Interviewer: The target is an excisionase-family DNA binding domain-containing protein from Selenomonas ruminantium.

Target sequence: MKVEKNILTVAEAACILSCSPHVIYRLIHSNALGAFKDAEGRPWRIPESCIKDYVASRMSNATSLK

Starting antibody Fv, with heavy (HC) and light (LC) chains each numbered sequentially: VH: EVQLQQSGGELAKPGASVKMSCKSSGYTFTDDIMHWAKQAAGAGLEWIGYIIPDIDYTAYNAAFKGKATLAADKSSSTAYMAAAALTSEDSAVYYCAREPGESREYWGQGTTLTVSS VL: DVLMTQAPLTLPVSLGDQASISCRSSQALDNLFIGDDLEWYLQKPGQSPALLIYKVSNRASGVPDRFSGSGSGTDFTLKISRVEAEDLGVYYCFQGNTDPLTFGGGTKLEIK

Co-folded model of the target and the binder:
Amino acid sequence: MKVEKNILTVAEAACILSCSPHVIYRLIHSNALGAFKDAEGRPWRIPESCIKDYVASRMSNATSLK
Amino acid sequence: EVQLQQSGGELAKPGASVKMSCKSSGYTFTDDIMHWAKQAAGAGLEWIGYIIPDIDYTAYNAAFKGKATLAADKSSSTAYMAAAALTSEDSAVYYCAREPGESREYWGQGTTLTVSS
Amino acid sequence: DVLMTQAPLTLPVSLGDQASISCRSSQALDNLFIGDDLEWYLQKPGQSPALLIYKVSNRASGVPDRFSGSGSGTDFTLKISRVEAEDLGVYYCFQGNTDPLTFGGGTKLEIK
């Protein structure tokens, strides 16, 4: 059985989306990318499902341009 | 309530170095991005770079690479900008600015650097 | 680098006039992830810059509704419907889309 990482850091999310960490912070703060903190002062944690939801939302917008 | 308190003005000789600070209060220092900007007397604003304290990530305007170094101390909620090999062209007011969401909404009061010749 | 060009460089007005300031970018600000990250700042004499408008048209907290921003692509405009004395100073546009982040050269709003 494989257990794959499903909760990402900002740096990991930036790598996956091929963008800067700055962009990840902007997406989190605009509510376009879901994320959470365990407590105030702790790093952002980005569920992999939230990455997938963000990508799906962008693909839906691109399809509507047709 | 959100405050960015910058360090006091500096007078330096050519060739010296300076390190200025920007102390944050009223929010969690590691949540946001800290930007730095320069404004020479009678001139416009020039972006230097930013630091993301949570992950110690920095980005610089190429014009300031080798001149400016950005750092942060999370334990004291303080961001720093150091400038090296000073010339009279480095004389300016330097601002820190916080990006808490989608904008650079909070600005420090500025630190005036004067490089005598 | 994205060059941000403002016009006019100096805008003399009478109190109560409408004012309009142009900002043109050397390339479209369209970003796949964050859209048009175009900001407007006012710097009053002896003060730090203060945010007026973010993401083209959103007023920052506490900014009066006589300020409005518009535009897309390479052309952006700040309008002040009725200039008040507290509005005098230098206005800067700023793009946050492409590193290095850049300011416009400034527009000084002053009394005729």

Designer: Every structure and effect described here is a computed prediction, not a measurement.

Interviewer: What happens with HC Y50H and I52Y?

Designer: The pair is expected to reduce affinity. In the starting design, HC Y50 rests against target H22, and HC I52 against target P21 and Y25. The variant cannot be placed reliably, so its contacts are unknown. A smaller ring at 50 or a bulkier one at 52 may spoil the fit.

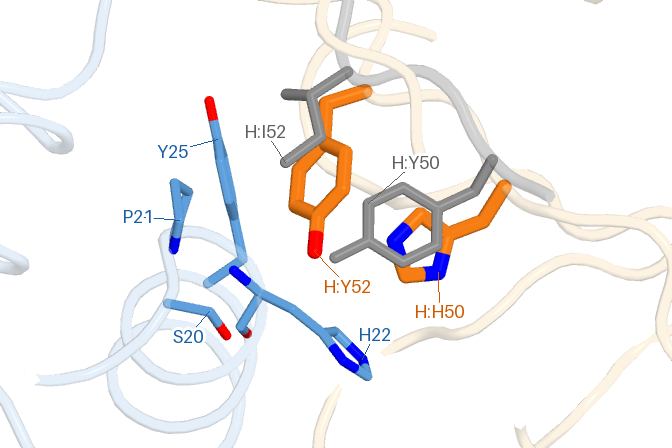
HC Y50H and I52Y near target P21, H22 and Y25, with old side chains gray, new ones orange and target residues blue. The close-ups each come from a single predicted structure, whose polar contacts are dashed; the text follows the consensus of the predictions, so the two can differ.

Interviewer: And HC D31E with G101N?

Designer: Together they are predicted to be neutral. HC D31 forms a salt bridge with target K37, whereas the longer glutamate only grazes target Y25, R26 and H29. HC 101 stays marginal. The binder shifts, and new hydrogen bonds from HC Y50 to target S20 and the H22 backbone may offset the loss.

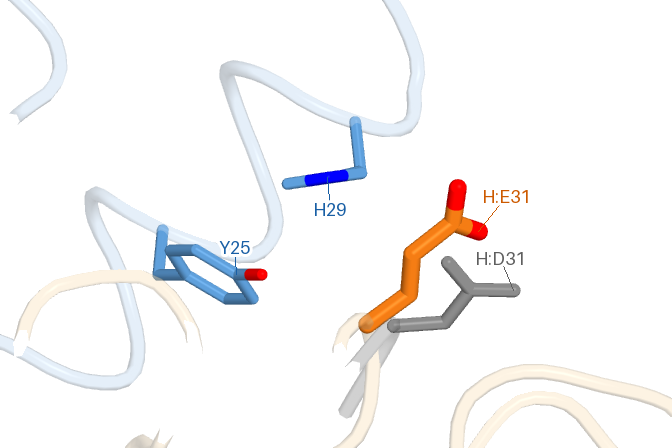
HC D31E near target Y25 and H29, with the old binder overlaid on the new pose.

Interviewer: What about HC G101Q with LC L32I?

Designer: The prediction is again neutral. The glutamine hardly reaches target R26, while LC 32 trades a backbone hydrogen bond to target R58 for packing against M59. As the binder moves, HC D32 gains a salt bridge to target R26 and HC D31 loses its own to K37.

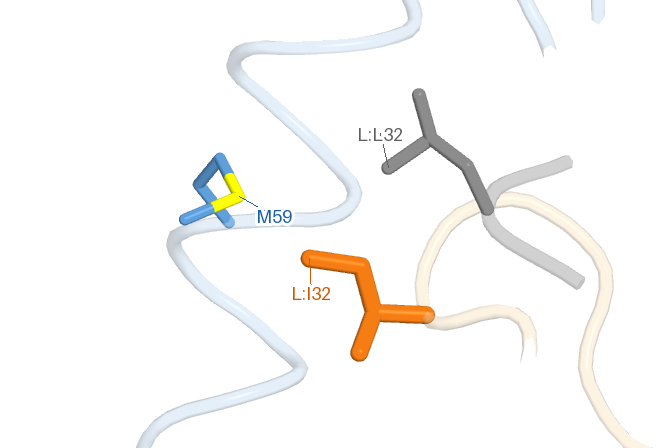
LC L32I beside target M59, with the old binder overlaid on the new pose.

Interviewer: Suppose LC L32I comes with LC I34L instead?

Designer: Affinity is expected to stay about the same. LC 32 keeps its bond to target R58, which uses the binder's backbone. Leucine at LC 34 still lies against target R26 and adds V23, but LC F33 loses target L27. These similar hydrophobic side chains seem merely to redistribute the packing.

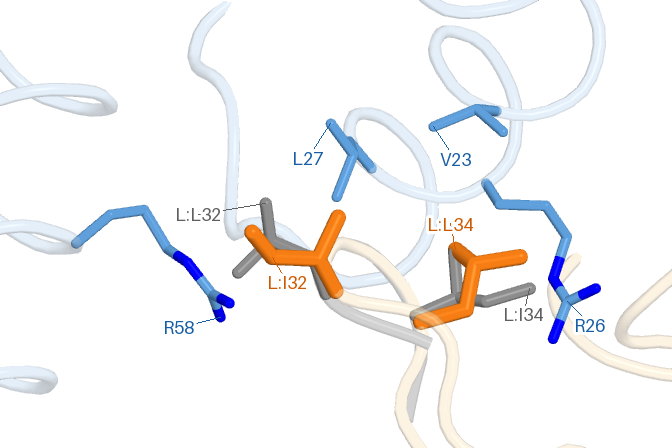
LC L32I and I34L with target V23, R26, L27 and R58.

Interviewer: How do HC E99Y and LC L32G fare?

Designer: They are predicted to be deleterious. HC E99, in CDR-H3, hydrogen-bonds to target H22 and forms a salt bridge with R26. Tyrosine cannot supply that charge, and glycine may loosen CDR-L1. With no dependable pose for the variant, either explanation is an inference.

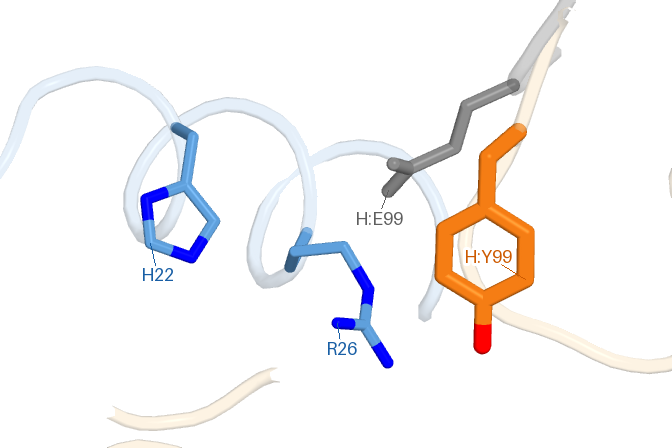
HC E99Y near target H22 and R26.

Interviewer: What if HC D31E is paired with HC Y50W?

Designer: This combination is expected to reduce affinity. The original residues meet target K37 and H22, respectively, but the new contacts cannot be modelled with confidence. Since D31E appears in a neutral variant, suspicion falls on the bulky tryptophan, though it is not tested alone.

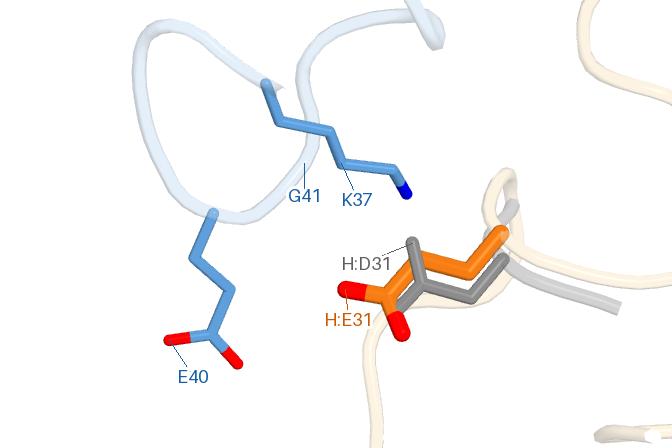
HC D31E near target K37, E40 and G41.

Interviewer: And HC D54N with Y57I, both in CDR-H2?

Designer: Lower affinity is predicted. HC D54 hydrogen-bonds to target Y25 and touches P43, while HC Y57 lies against target P21. The changes remove a negative charge and an aromatic face well suited to proline. Either could matter, and the variant's placement is too uncertain to tell.

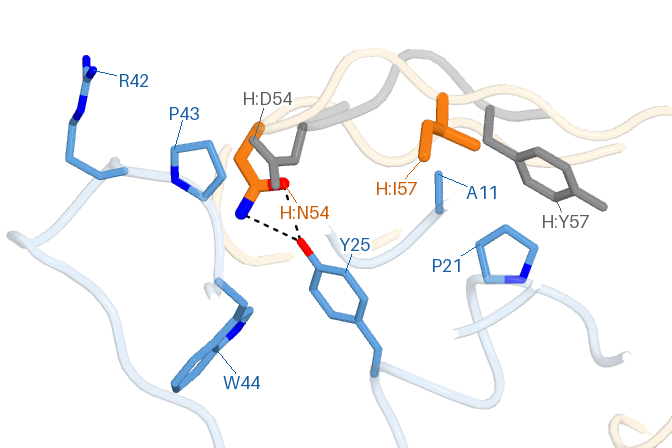
HC D54N and Y57I near target P21, Y25, P43 and W44.

Interviewer: What comes of HC T28N with D31W?

Designer: They are predicted to be neutral. HC 28 goes from hydrogen bonding with target E40 to scarcely meeting it. The tryptophan gives up the salt bridge to target K37 and finds no stable partner. These CDR-H1 contacts therefore look dispensable in the starting design, which remains the running best.

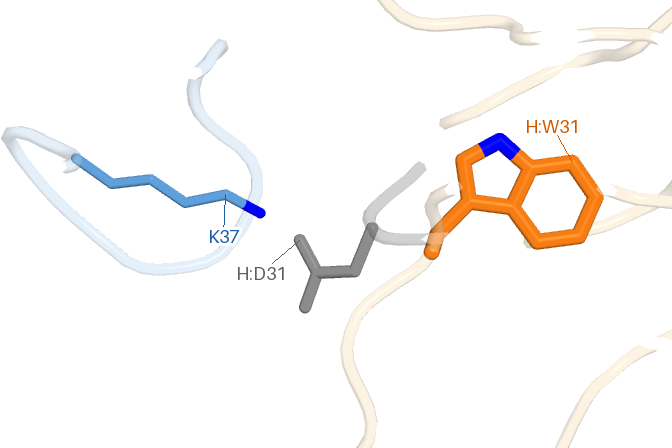
HC D31W near target K37.

Interviewer: How about HC D54E with LC G35D?

Designer: This variant is expected to enhance affinity, and it becomes the running best. Glutamate keeps the aspartate's contacts with target Y25 and P43, and LC 35 has no consistent contact before or after. Hydrogen bonds from HC T28 to target E40 and HC E102 to target R26 disappear. The contacts do not explain the gain, although added negative charge may suit this basic surface.

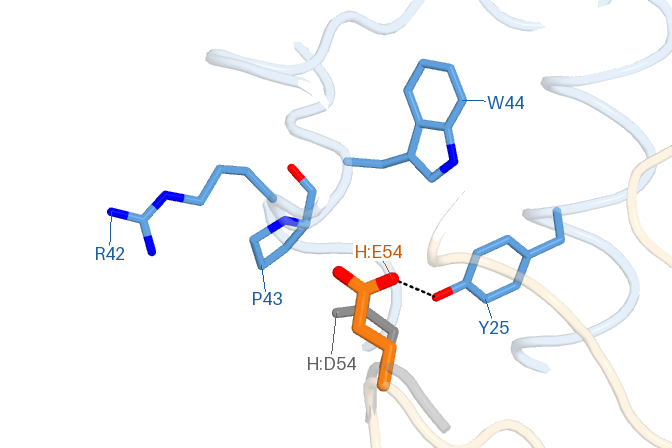
HC D54E with target Y25, R42, P43 and W44.

Interviewer: On that background, what do HC Y50N and LC F33L do?

Designer: Their predicted effect is neutral, so neither is kept. Asparagine replaces ring packing on target H22 with a hydrogen bond. Leucine retains target C19 and Y54, loses V23 and adds a backbone hydrogen bond to Y54. Polar contacts may compensate for the smaller side chains.

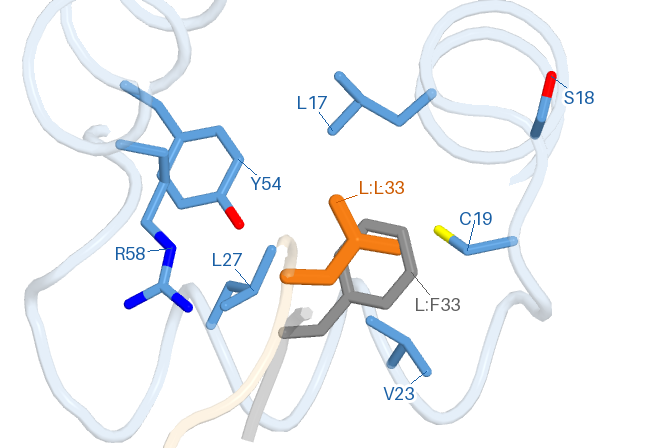
LC F33L among target C19, V23, Y54 and R58.

Interviewer: What about HC P100E and R104E in CDR-H3?

Designer: They are predicted to be beneficial, and both join the running best. HC P100 only brushes target H29, while HC R104 puts a positive charge near target R26. Neither glutamate makes a lasting contact, so relief of that repulsion is a plausible cause. The binder also shifts: HC Y50 hydrogen-bonds to target S20 and the H22 backbone, and HC E54 forms a salt bridge with target K37.

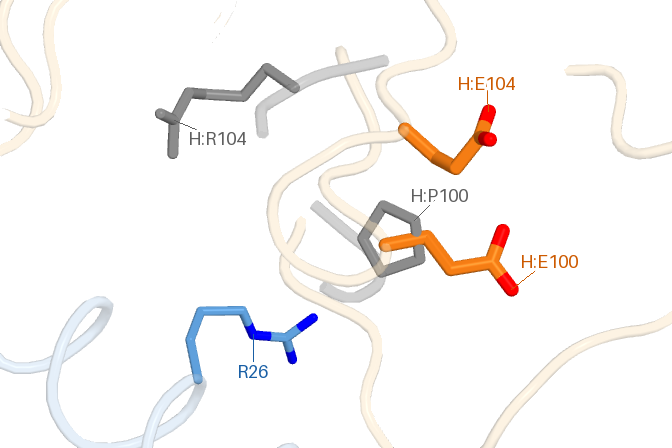
HC P100E and R104E near target R26, with the old binder overlaid on the new pose.

Interviewer: And LC F33I with N97T?

Designer: Affinity is expected to fall. Isoleucine keeps the phenylalanine's packing on target L17 and V55 and adds Y54, while LC 97 keeps its backbone bond to target S20. However, LC N31 loses its hydrogen bonds to the backbone of target L17 and S18. The changes may disturb how CDR-L1 sits.

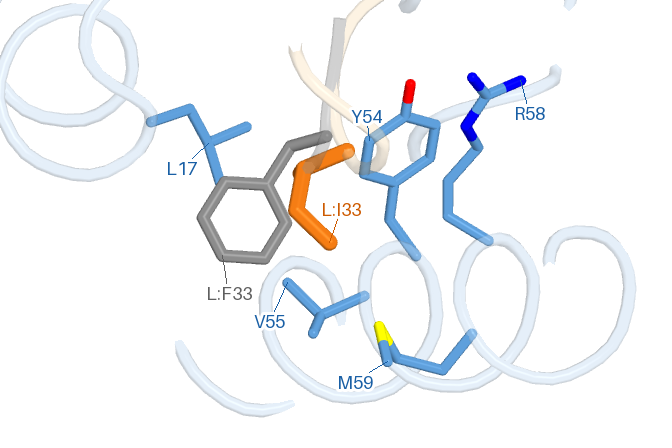
LC F33I among target L17, Y54, V55 and R58.

Interviewer: What is the effect of LC I34F with L101Y?

Designer: It is predicted to be strongly deleterious. LC 34 moves from target C19 and V23 to V23, R26 and L27, and LC Y101 adds a hydrogen bond to the leucine's packing on target H22. But the binder shifts, breaking the HC Y50 bonds to target S20 and H22 and the HC E54 bridge to target K37. The larger rings may push it out of register.

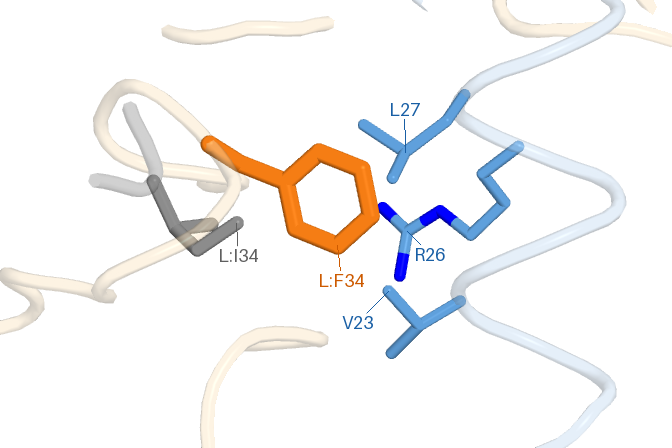
LC I34F near target V23, R26 and L27, with the old binder overlaid on the new pose.

Interviewer: How do HC E54Y and G101W compare with the running best?

Designer: They are expected to reduce affinity sharply. HC E54 hydrogen-bonds to target Y25 and H29 and pairs with K37. Tyrosine instead lies along the target loop from G41 to P43 and hydrogen-bonds to K37, while the tryptophan gains packing on target H29. These contacts apparently cannot replace the salt bridge and Y25 bond, though the tryptophan may share the blame.

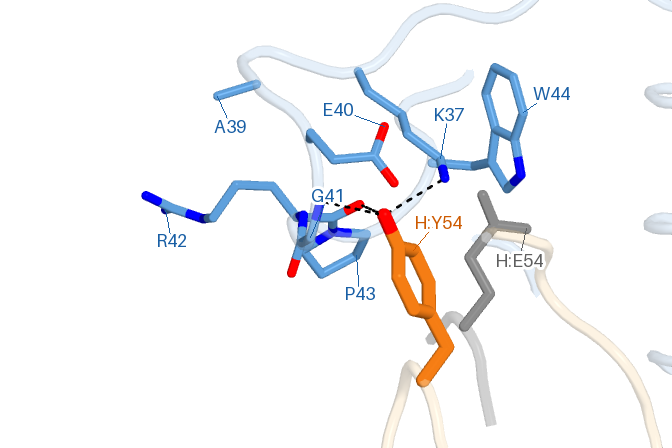
HC E54Y beside target K37, G41, R42 and P43.

Interviewer: And HC E99T with G101K?

Designer: A deleterious effect is predicted. The short, uncharged threonine loses the glutamate's hydrogen bond to target H22 and salt bridge to R26. Lysine, like the glycine before it, makes little contact, but brings positive charge toward target R26. HC Y50 also loses its bonds to target S20 and H22. Both variants that replace HC E99 fare worse, suggesting that its acid matters.

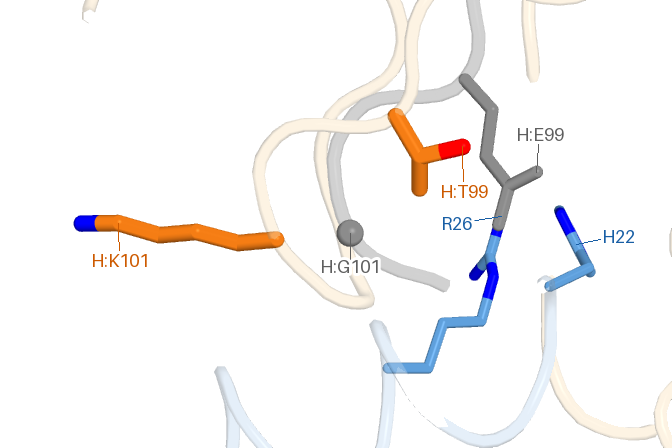
HC E99T and G101K near target H22 and R26.

Interviewer: What do LC D37E and G96A do?

Designer: The pair is expected to enhance affinity and becomes the running best. In the current pose LC D37 only skims target H22 and V23, whereas the longer glutamate reaches target R26 to form a salt bridge. LC 96 keeps its backbone hydrogen bond to target H22, and HC I52 gains packing there. The salt bridge is the likeliest cause, though alanine may also steady CDR-L3.

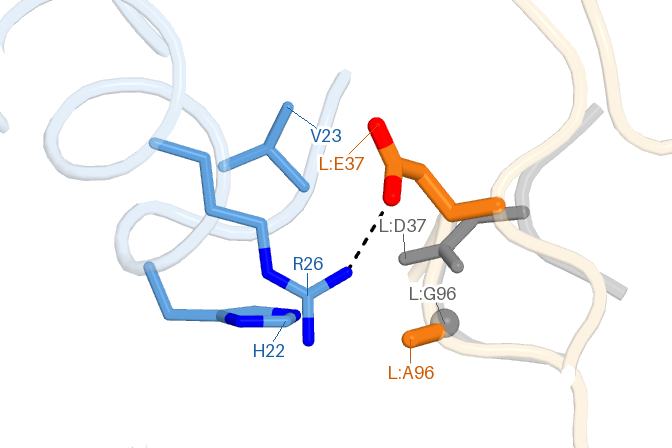
LC D37E and G96A with target H22, V23 and R26.

Interviewer: Which design is best overall?

Designer: That one, carrying HC D54E, P100E and R104E with LC G35D, D37E and G96A. It has a confidently modelled interface and is expected to have much higher affinity than the start.

Its sequence: VH: EVQLQQSGGELAKPGASVKMSCKSSGYTFTDDIMHWAKQAAGAGLEWIGYIIPEIDYTAYNAAFKGKATLAADKSSSTAYMAAAALTSEDSAVYYCAREEGESEEYWGQGTTLTVSS VL: DVLMTQAPLTLPVSLGDQASISCRSSQALDNLFIDDELEWYLQKPGQSPALLIYKVSNRASGVPDRFSGSGSGTDFTLKISRVEAEDLGVYYCFQANTDPLTFGGGTKLEIK

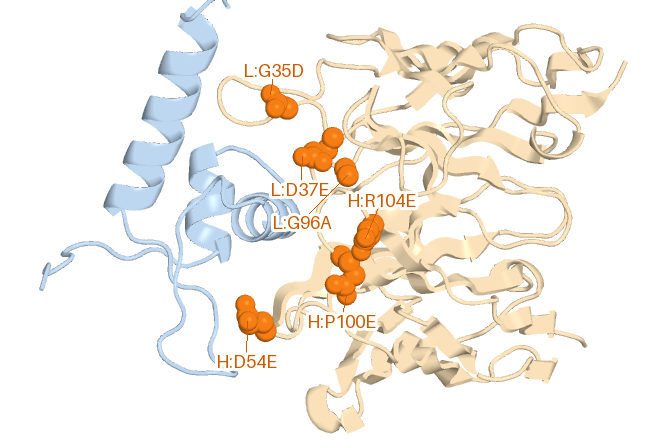
The final complex, with the target pale blue, the binder pale orange and the changed side chains as orange spheres.

Interviewer: What does this target want from a binder?

Designer: The predictions favor acidic side chains that reach its basic residues. Target R26 pairs with HC E99, LC E37 and LC E39, target K37 with HC E54, and target R58 with LC D35 in the final pose.

They also favor a close fit around target S20, P21, H22 and Y25, with tyrosines at HC 50 and 57 and aliphatic residues at HC 33, HC 52 and LC 101. LC F33 and I34 cover the hydrophobic patch of target L17, C19, V23 and V55, while LC N31 hydrogen-bonds to the neighboring target backbone.

They disfavor positive charge near target R26, losing the acids at HC 54 and 99, and bulkier rings at HC 50, HC 52, LC 34 or LC 101. Because the changes come in pairs, these preferences for individual positions remain inferences.